Side-chain replacements in a minibinder against ribosomal protein uL22

The target was bacterial large ribosomal subunit protein uL22.

Target sequence: MAETFTVRAYIKGIDLTPRKVSVVAALVRGRSVADALVILEHTPRRSATPVRKAIASAAANATNNHGLDAKSLQITTLSVTAGPRLKRFKPHMRGMALPFQKKTSHILVEVSGVEKAKKKPATKKAEAAKPAKKEEEK

Starting binder sequence: GEELKILIKRFERLVEAIMKKLEEVGDDEEGEELMEKFEKKMSKLNKEGGDPLSKKSLKKMIRYLEELAEKFDIDIDED

Every effect was inferred by comparing predicted complexes, so structures and outcomes alike were computed, not measured.

With E32D/F38M swapped in, the binder was predicted to bind about as well as the starting design, which remained the baseline. In the binder's second helix, D32 formed a salt bridge with target R19, which E32 had only grazed. M38 kept the phenylalanine's contacts with target V23 and L27 but lost target A26. A small gain may have offset a small loss.

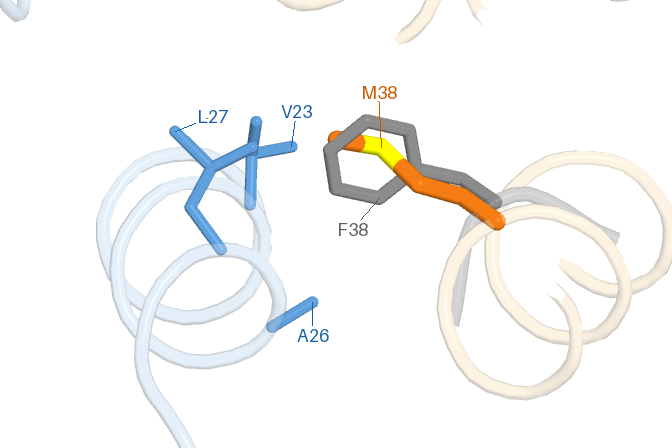
F38M beside target V23, A26 and L27, with the old side chain gray, the new one orange and target residues blue. Each close-up shows one of several predicted models, with close polar atoms joined by dashes; the text counts only contacts that most of the models share.

Under E32S/F38Y, the predicted affinity hardly moved, and the baseline stood. Binder S32, like the glutamate, only brushed target R19. Y38 kept the ring against target V23, A26 and L27 and added a hydrogen bond to the V23 backbone. Such a bond can bring little net benefit, since polar groups must shed water to form it.

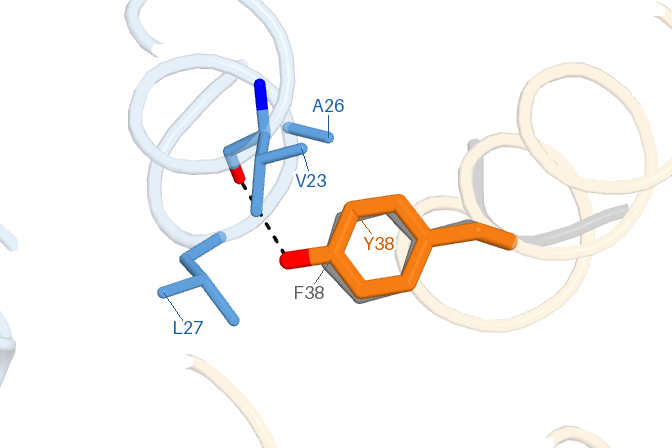
F38Y with target V23, A26 and L27.

Replacements in the binder's first and second helices, F11T/E39F, greatly weakened predicted binding. Binder F11 had rested against target L27 and H42, and E39 against target A26. The new design could not be placed reliably, leaving its contacts unknown. Losing the large ring at position 11 was a plausible cause, though it was not tested alone.

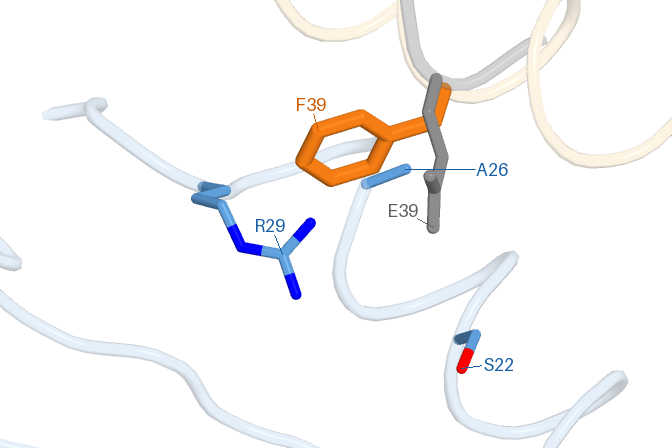
E39F overlaid on the baseline pose, near target S22, A26 and R29.

The modeling suggested that F11L/E39W/N46W, versus the baseline, loosened binding sharply. Again no dependable arrangement emerged. Besides altering positions 11 and 39, this design removed N46 of the second helix, which had hydrogen-bonded to target R31 and the backbone of target A26, L27 and R29. A bulky tryptophan probably could not reproduce the bonding of that compact amide.

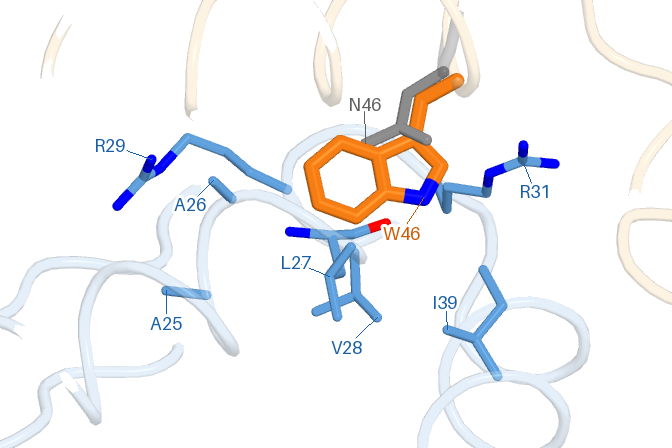
N46W overlaid on the baseline pose, among target A26, L27, R29 and R31.

Swapping in E39F/G50L gave a weaker predicted binder. F39 reached target S22 as well as A26, and L50, in the loop after the binder's second helix, kept the backbone hydrogen bond to target R31. These contacts did not explain the decline. Glycine adopts backbone shapes that other residues resist, so leucine may have strained the loop.

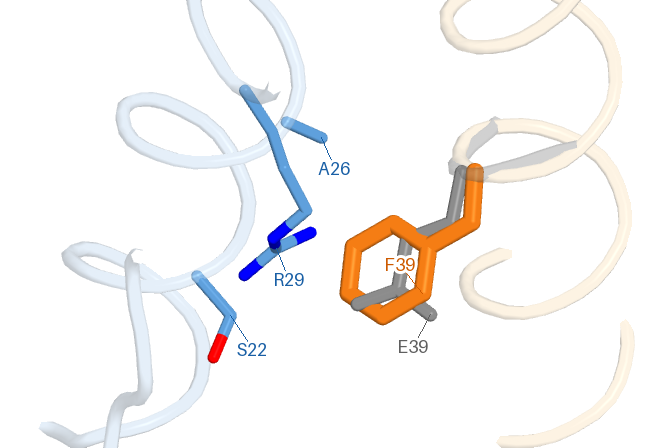
E39F with target S22, A26 and R29.

Under F11T/I18R, both in the first helix, the computed affinity fell steeply. T11 no longer held target L27 or H42, and position 18 had no lasting target contact before or after. Binder F38 also lost target L27, and binder D27 lost its salt bridge to target R19. This fitted the idea of F11 as a hydrophobic anchor, although the added arginine could have contributed.

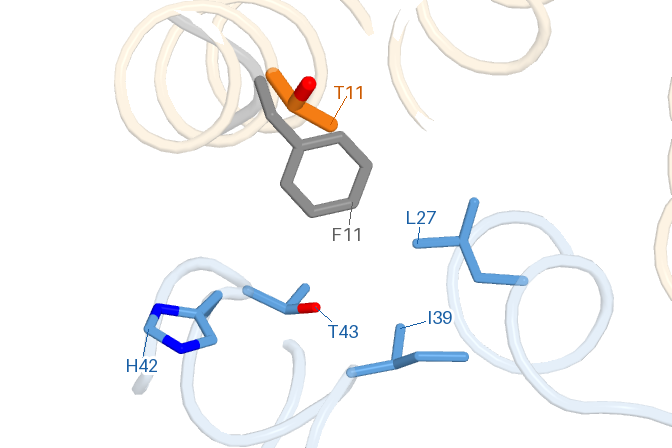
F11T with target L27, I39, H42 and T43.

The binder loop replacements G49T/P52R/D79Q weakened predicted binding. T49 gained a hydrogen bond to target R31, while position 79 stayed out of contact. P52 had nestled against target D35, V38 and I39, whereas R52 offered only a backbone hydrogen bond to D35, and contacts along the binder's first helix shifted. The new polar bonds apparently did not repay the loss of proline's compact, nonpolar fit.

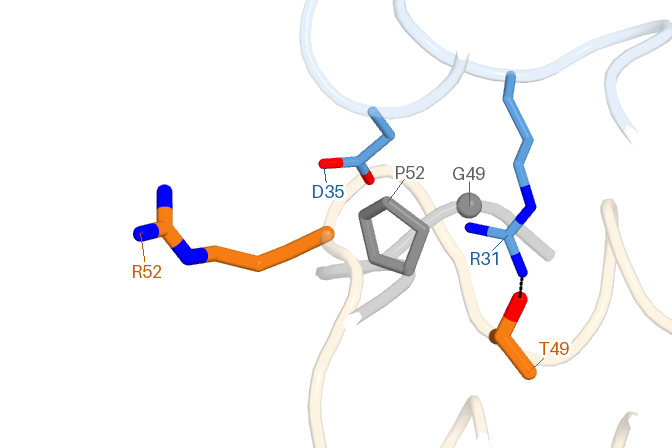
P52R and G49T with target R31 and D35, the baseline binder overlaid on the new pose.

The modeled complex suggested that V15E/M19V loosened binding relative to the baseline. In the first helix, V15 had lain against target L27 and P44, but E15 leaned on target R45 instead. V19 kept target V23 and traded target S47 for R45, while binder I8 lost target H42. A charged group at position 15 probably suited this nonpolar patch poorly.

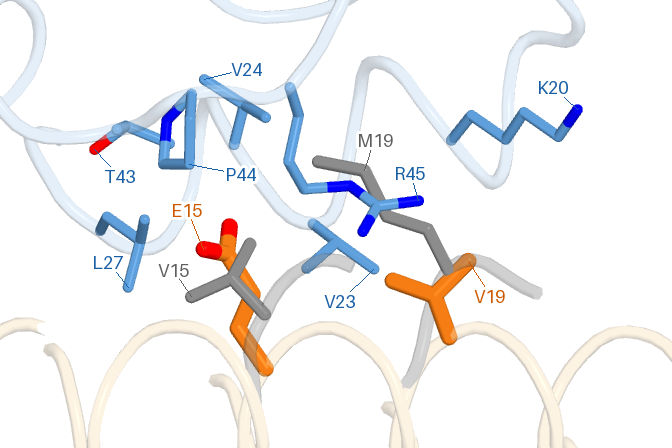
V15E and M19V with target V23, L27, P44 and R45.

With I8G/M19L swapped into the first helix, the binder ended up about level with the baseline in predicted affinity. G8 gave up most of the isoleucine's contact with target H42. L19 still met target V23, touching target K20 in place of S47. Position 8 seemed dispensable and leucine an adequate substitute for methionine, unless opposing effects canceled.

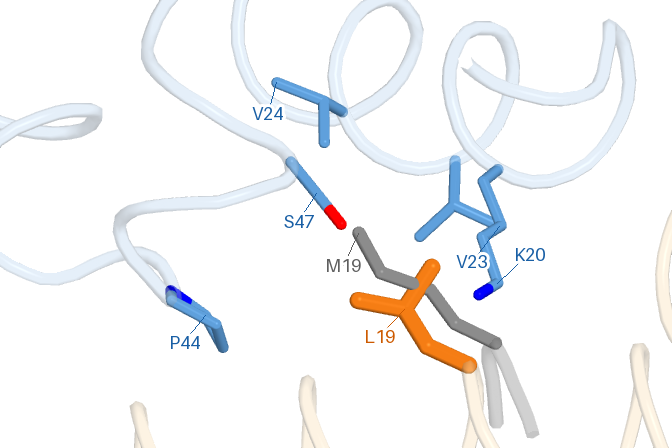
M19L with target K20, V23, V24, P44 and S47.

Under D27G/E39P/L53F, the predicted affinity moved downward. D27, in the loop after the binder's first helix, had formed salt bridges with target R19, R85 and K103, which glycine could not retain. P39 still touched target A26, but proline tends to disrupt helices. Loop residue F53 added target I39 to the leucine's contacts with target V38 and H42. The lost charge or a distorted helix may have outweighed that gain.

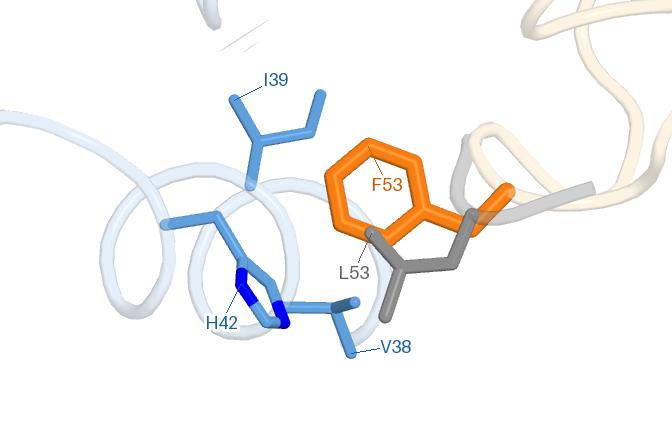
L53F with target V38, I39 and H42.

Replacements around the start of the binder's second helix, D27H/G31E, strengthened predicted binding, and this design became the baseline. H27 exchanged the aspartate's salt bridges for a hydrogen bond and packing against target R19. E31 formed a salt bridge to that arginine, which glycine had scarcely reached. Elsewhere, binder E12 gained a hydrogen bond to target H42, while binder V15 and F38 lost target L27. Surrounding R19 with both a ring and an acid probably helped, though neither replacement was isolated.

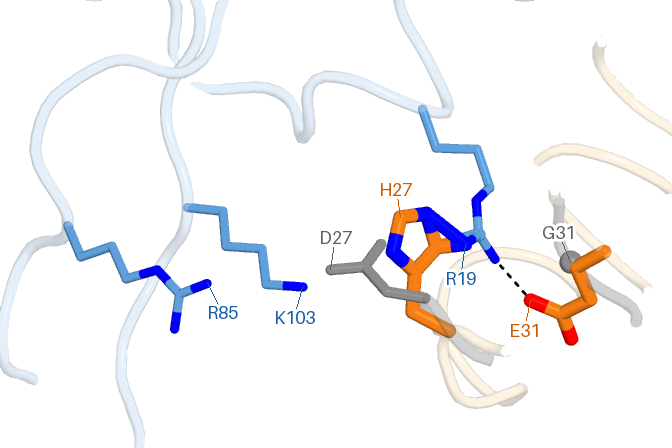
D27H and G31E with target R19, R85 and K103.

The modeled complex suggested that L22E/V25W/G49F, versus this new baseline, left binding about the same, so it was not kept. First-helix L22 had touched target R19 and K20. E22 let go of them, but loop residue W25 covered both and made a backbone hydrogen bond to R19, as F49 did to target R31. Meanwhile, salt bridges from binder E23 to target K20 and from binder E31 to target R19 disappeared. Gains and losses seemed to balance.

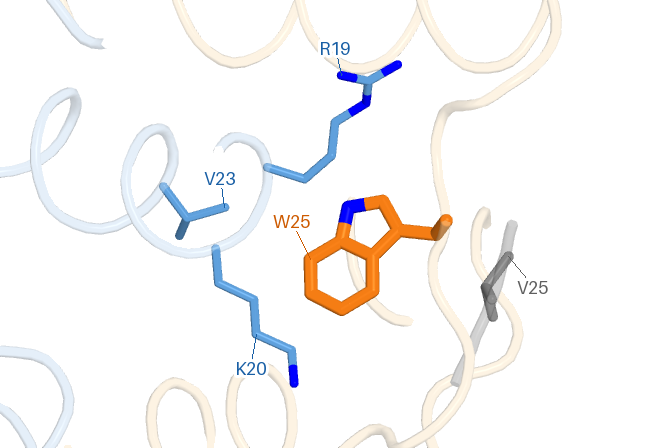
V25W with target R19, K20 and V23, the baseline binder overlaid on the new pose.

Swapping E12V/L22Q into the first helix left a far weaker predicted binder, with no trustworthy placement on the target. In the baseline, E12 had hydrogen-bonded to target H42 and L22 had lain along target R19 and K20. A valine side chain cannot make that bond, and glutamine is less suited to the carbon stems of arginine and lysine, so either replacement could have been responsible.

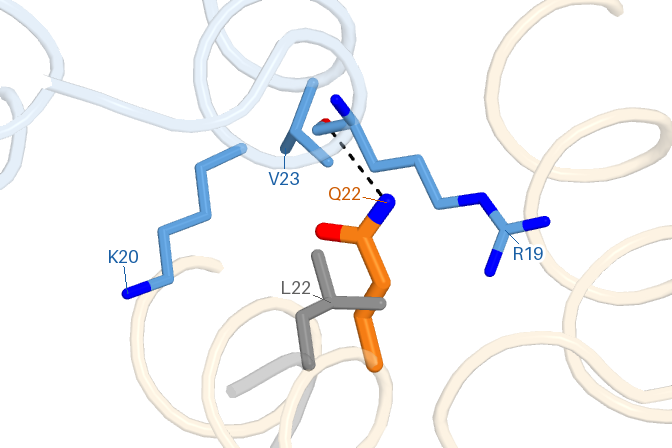
L22Q with target R19, K20 and V23.

Under V15I/L53R/K59R, the predicted affinity moved upward, and these replacements joined the baseline. I15, one carbon larger than valine, kept target P44 and regained target L27, which binder F38 also touched again. R53 retained target V38 but lost target H42, and position 59 in the third helix had no lasting target contact either way. Binder E12 moved from target H42 to P44, and binder D51 came near the like-charged target D35. Fuller hydrophobic packing around target L27 was a likely explanation, but V15I could not be credited alone.

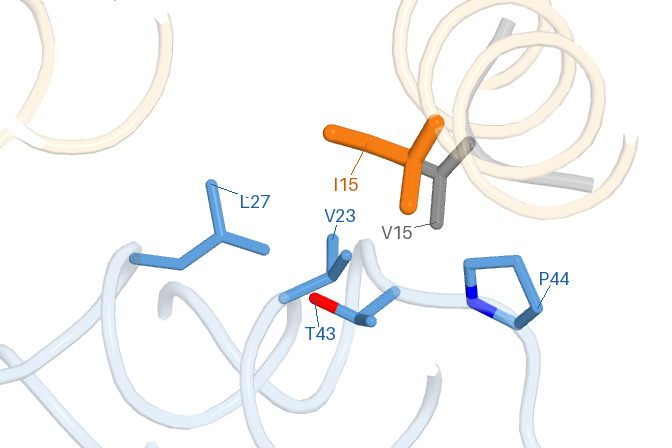
V15I with target V23, L27, T43 and P44.

The adjacent binder loop replacements G50E/D51G severely weakened predicted binding. E50 preserved the backbone hydrogen bond to target R31, and G51 removed the like charge beside target D35, so the local contacts offered no explanation. Farther away, binder E31 lost its salt bridge to target R19. As in the G50L design, replacing this glycine may have disturbed the loop's shape.

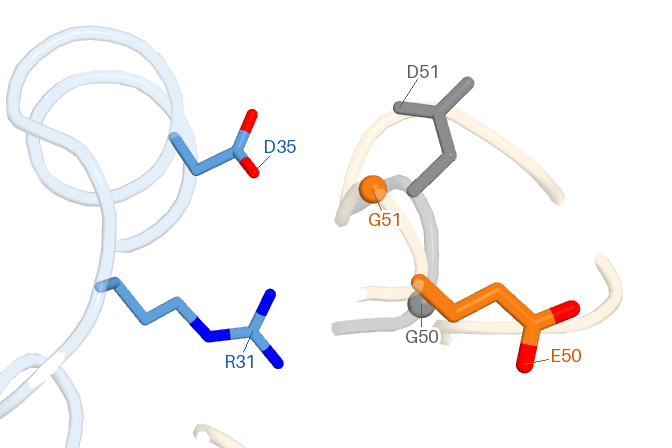
G50E and D51G with target R31 and D35.

The modeling suggested that G49Y/P52D/R53M, all in that same loop, loosened binding greatly, and the binder's position became uncertain. G49 had only skimmed target R31, and R53 had touched target V38. In the baseline arrangement, D52 would have put a negative charge beside target D35 and the nonpolar V38 and I39, a plausible mismatch where proline had fitted.

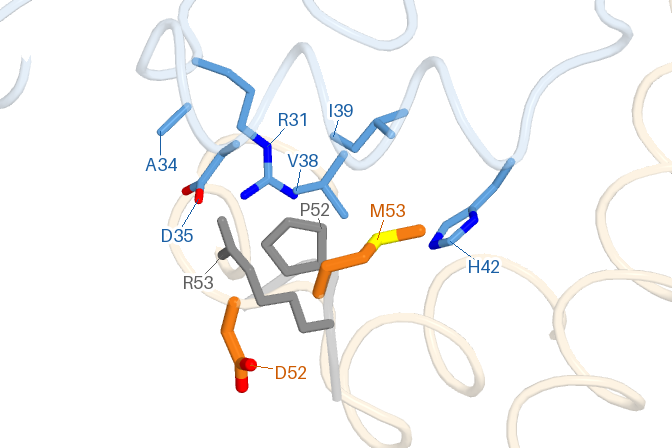
P52D and R53M overlaid on the baseline pose, near target D35, V38, I39 and H42.

With E12Y/L22Q/E23H swapped into the first helix, the binder ended up far weaker in the prediction. Y12 touched target T43 as well as P44, and Q22 stayed against target R19 while adding a hydrogen bond to its backbone. H23, however, lost the glutamate's contact with target K20. Removing an acid beside that lysine may have hurt, as may L22Q, which had appeared in an earlier steep decline. The contacts alone did not account for so large a drop.

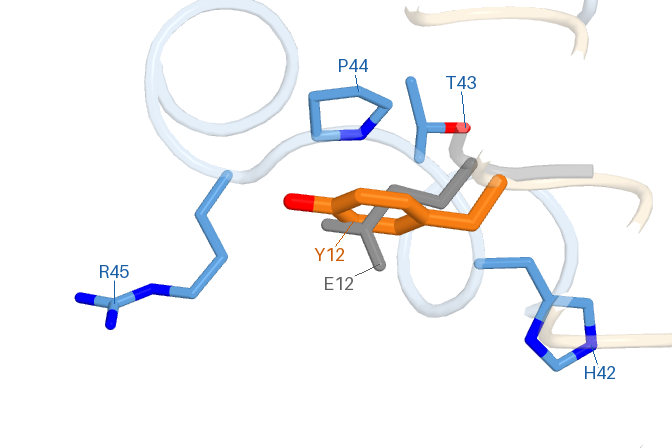
E12Y with target H42, T43, P44 and R45.

The best design overall carried V15I/D27H/G31E/L53R/K59R. It had a confidently modeled interface and was predicted to bind far better than the starting design.

Final binder sequence: GEELKILIKRFERLIEAIMKKLEEVGHDEEEEELMEKFEKKMSKLNKEGGDPRSKKSLRKMIRYLEELAEKFDIDIDED

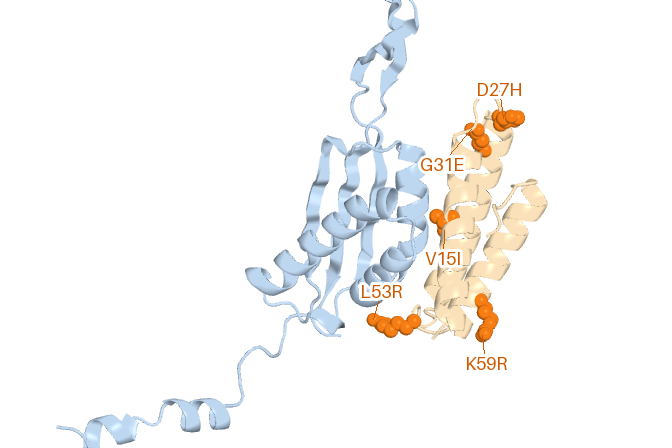
The final complex, with the target pale blue, the binder pale orange and side chains that differ from the start as orange spheres.

For this target, the predictions favored a hydrophobic binder face over target V23, A26, L27 and P44. It comprised phenylalanine at binder position 11, isoleucine at 15, and the nonpolar M19, M35, F38 and M42, with some latitude at 19 and 38. Around the positively charged target R19 and K20, they favored acids at binder positions 23, 31 and 32 alongside leucine at 22, although position 32 also tolerated serine. Histidine at binder position 27 arrived together with E31 but had no steady contact in the final model. Near target R31, they favored keeping the binder's hydrogen-bonding N46 and flexible G50, with P52 seated against target V38 and I39.

Because replacements came in groups, the cautions were inferences. The predictions disfavored designs that shrank binder F11, put a charge at 15 or 52, placed glutamine at 22, introduced an aromatic residue or proline at 39, or replaced N46 or G50. An extra hydrogen bond or a larger ring was often not enough to raise predicted affinity, and the favored design combined close nonpolar packing around target L27 with complementary charge at target R19.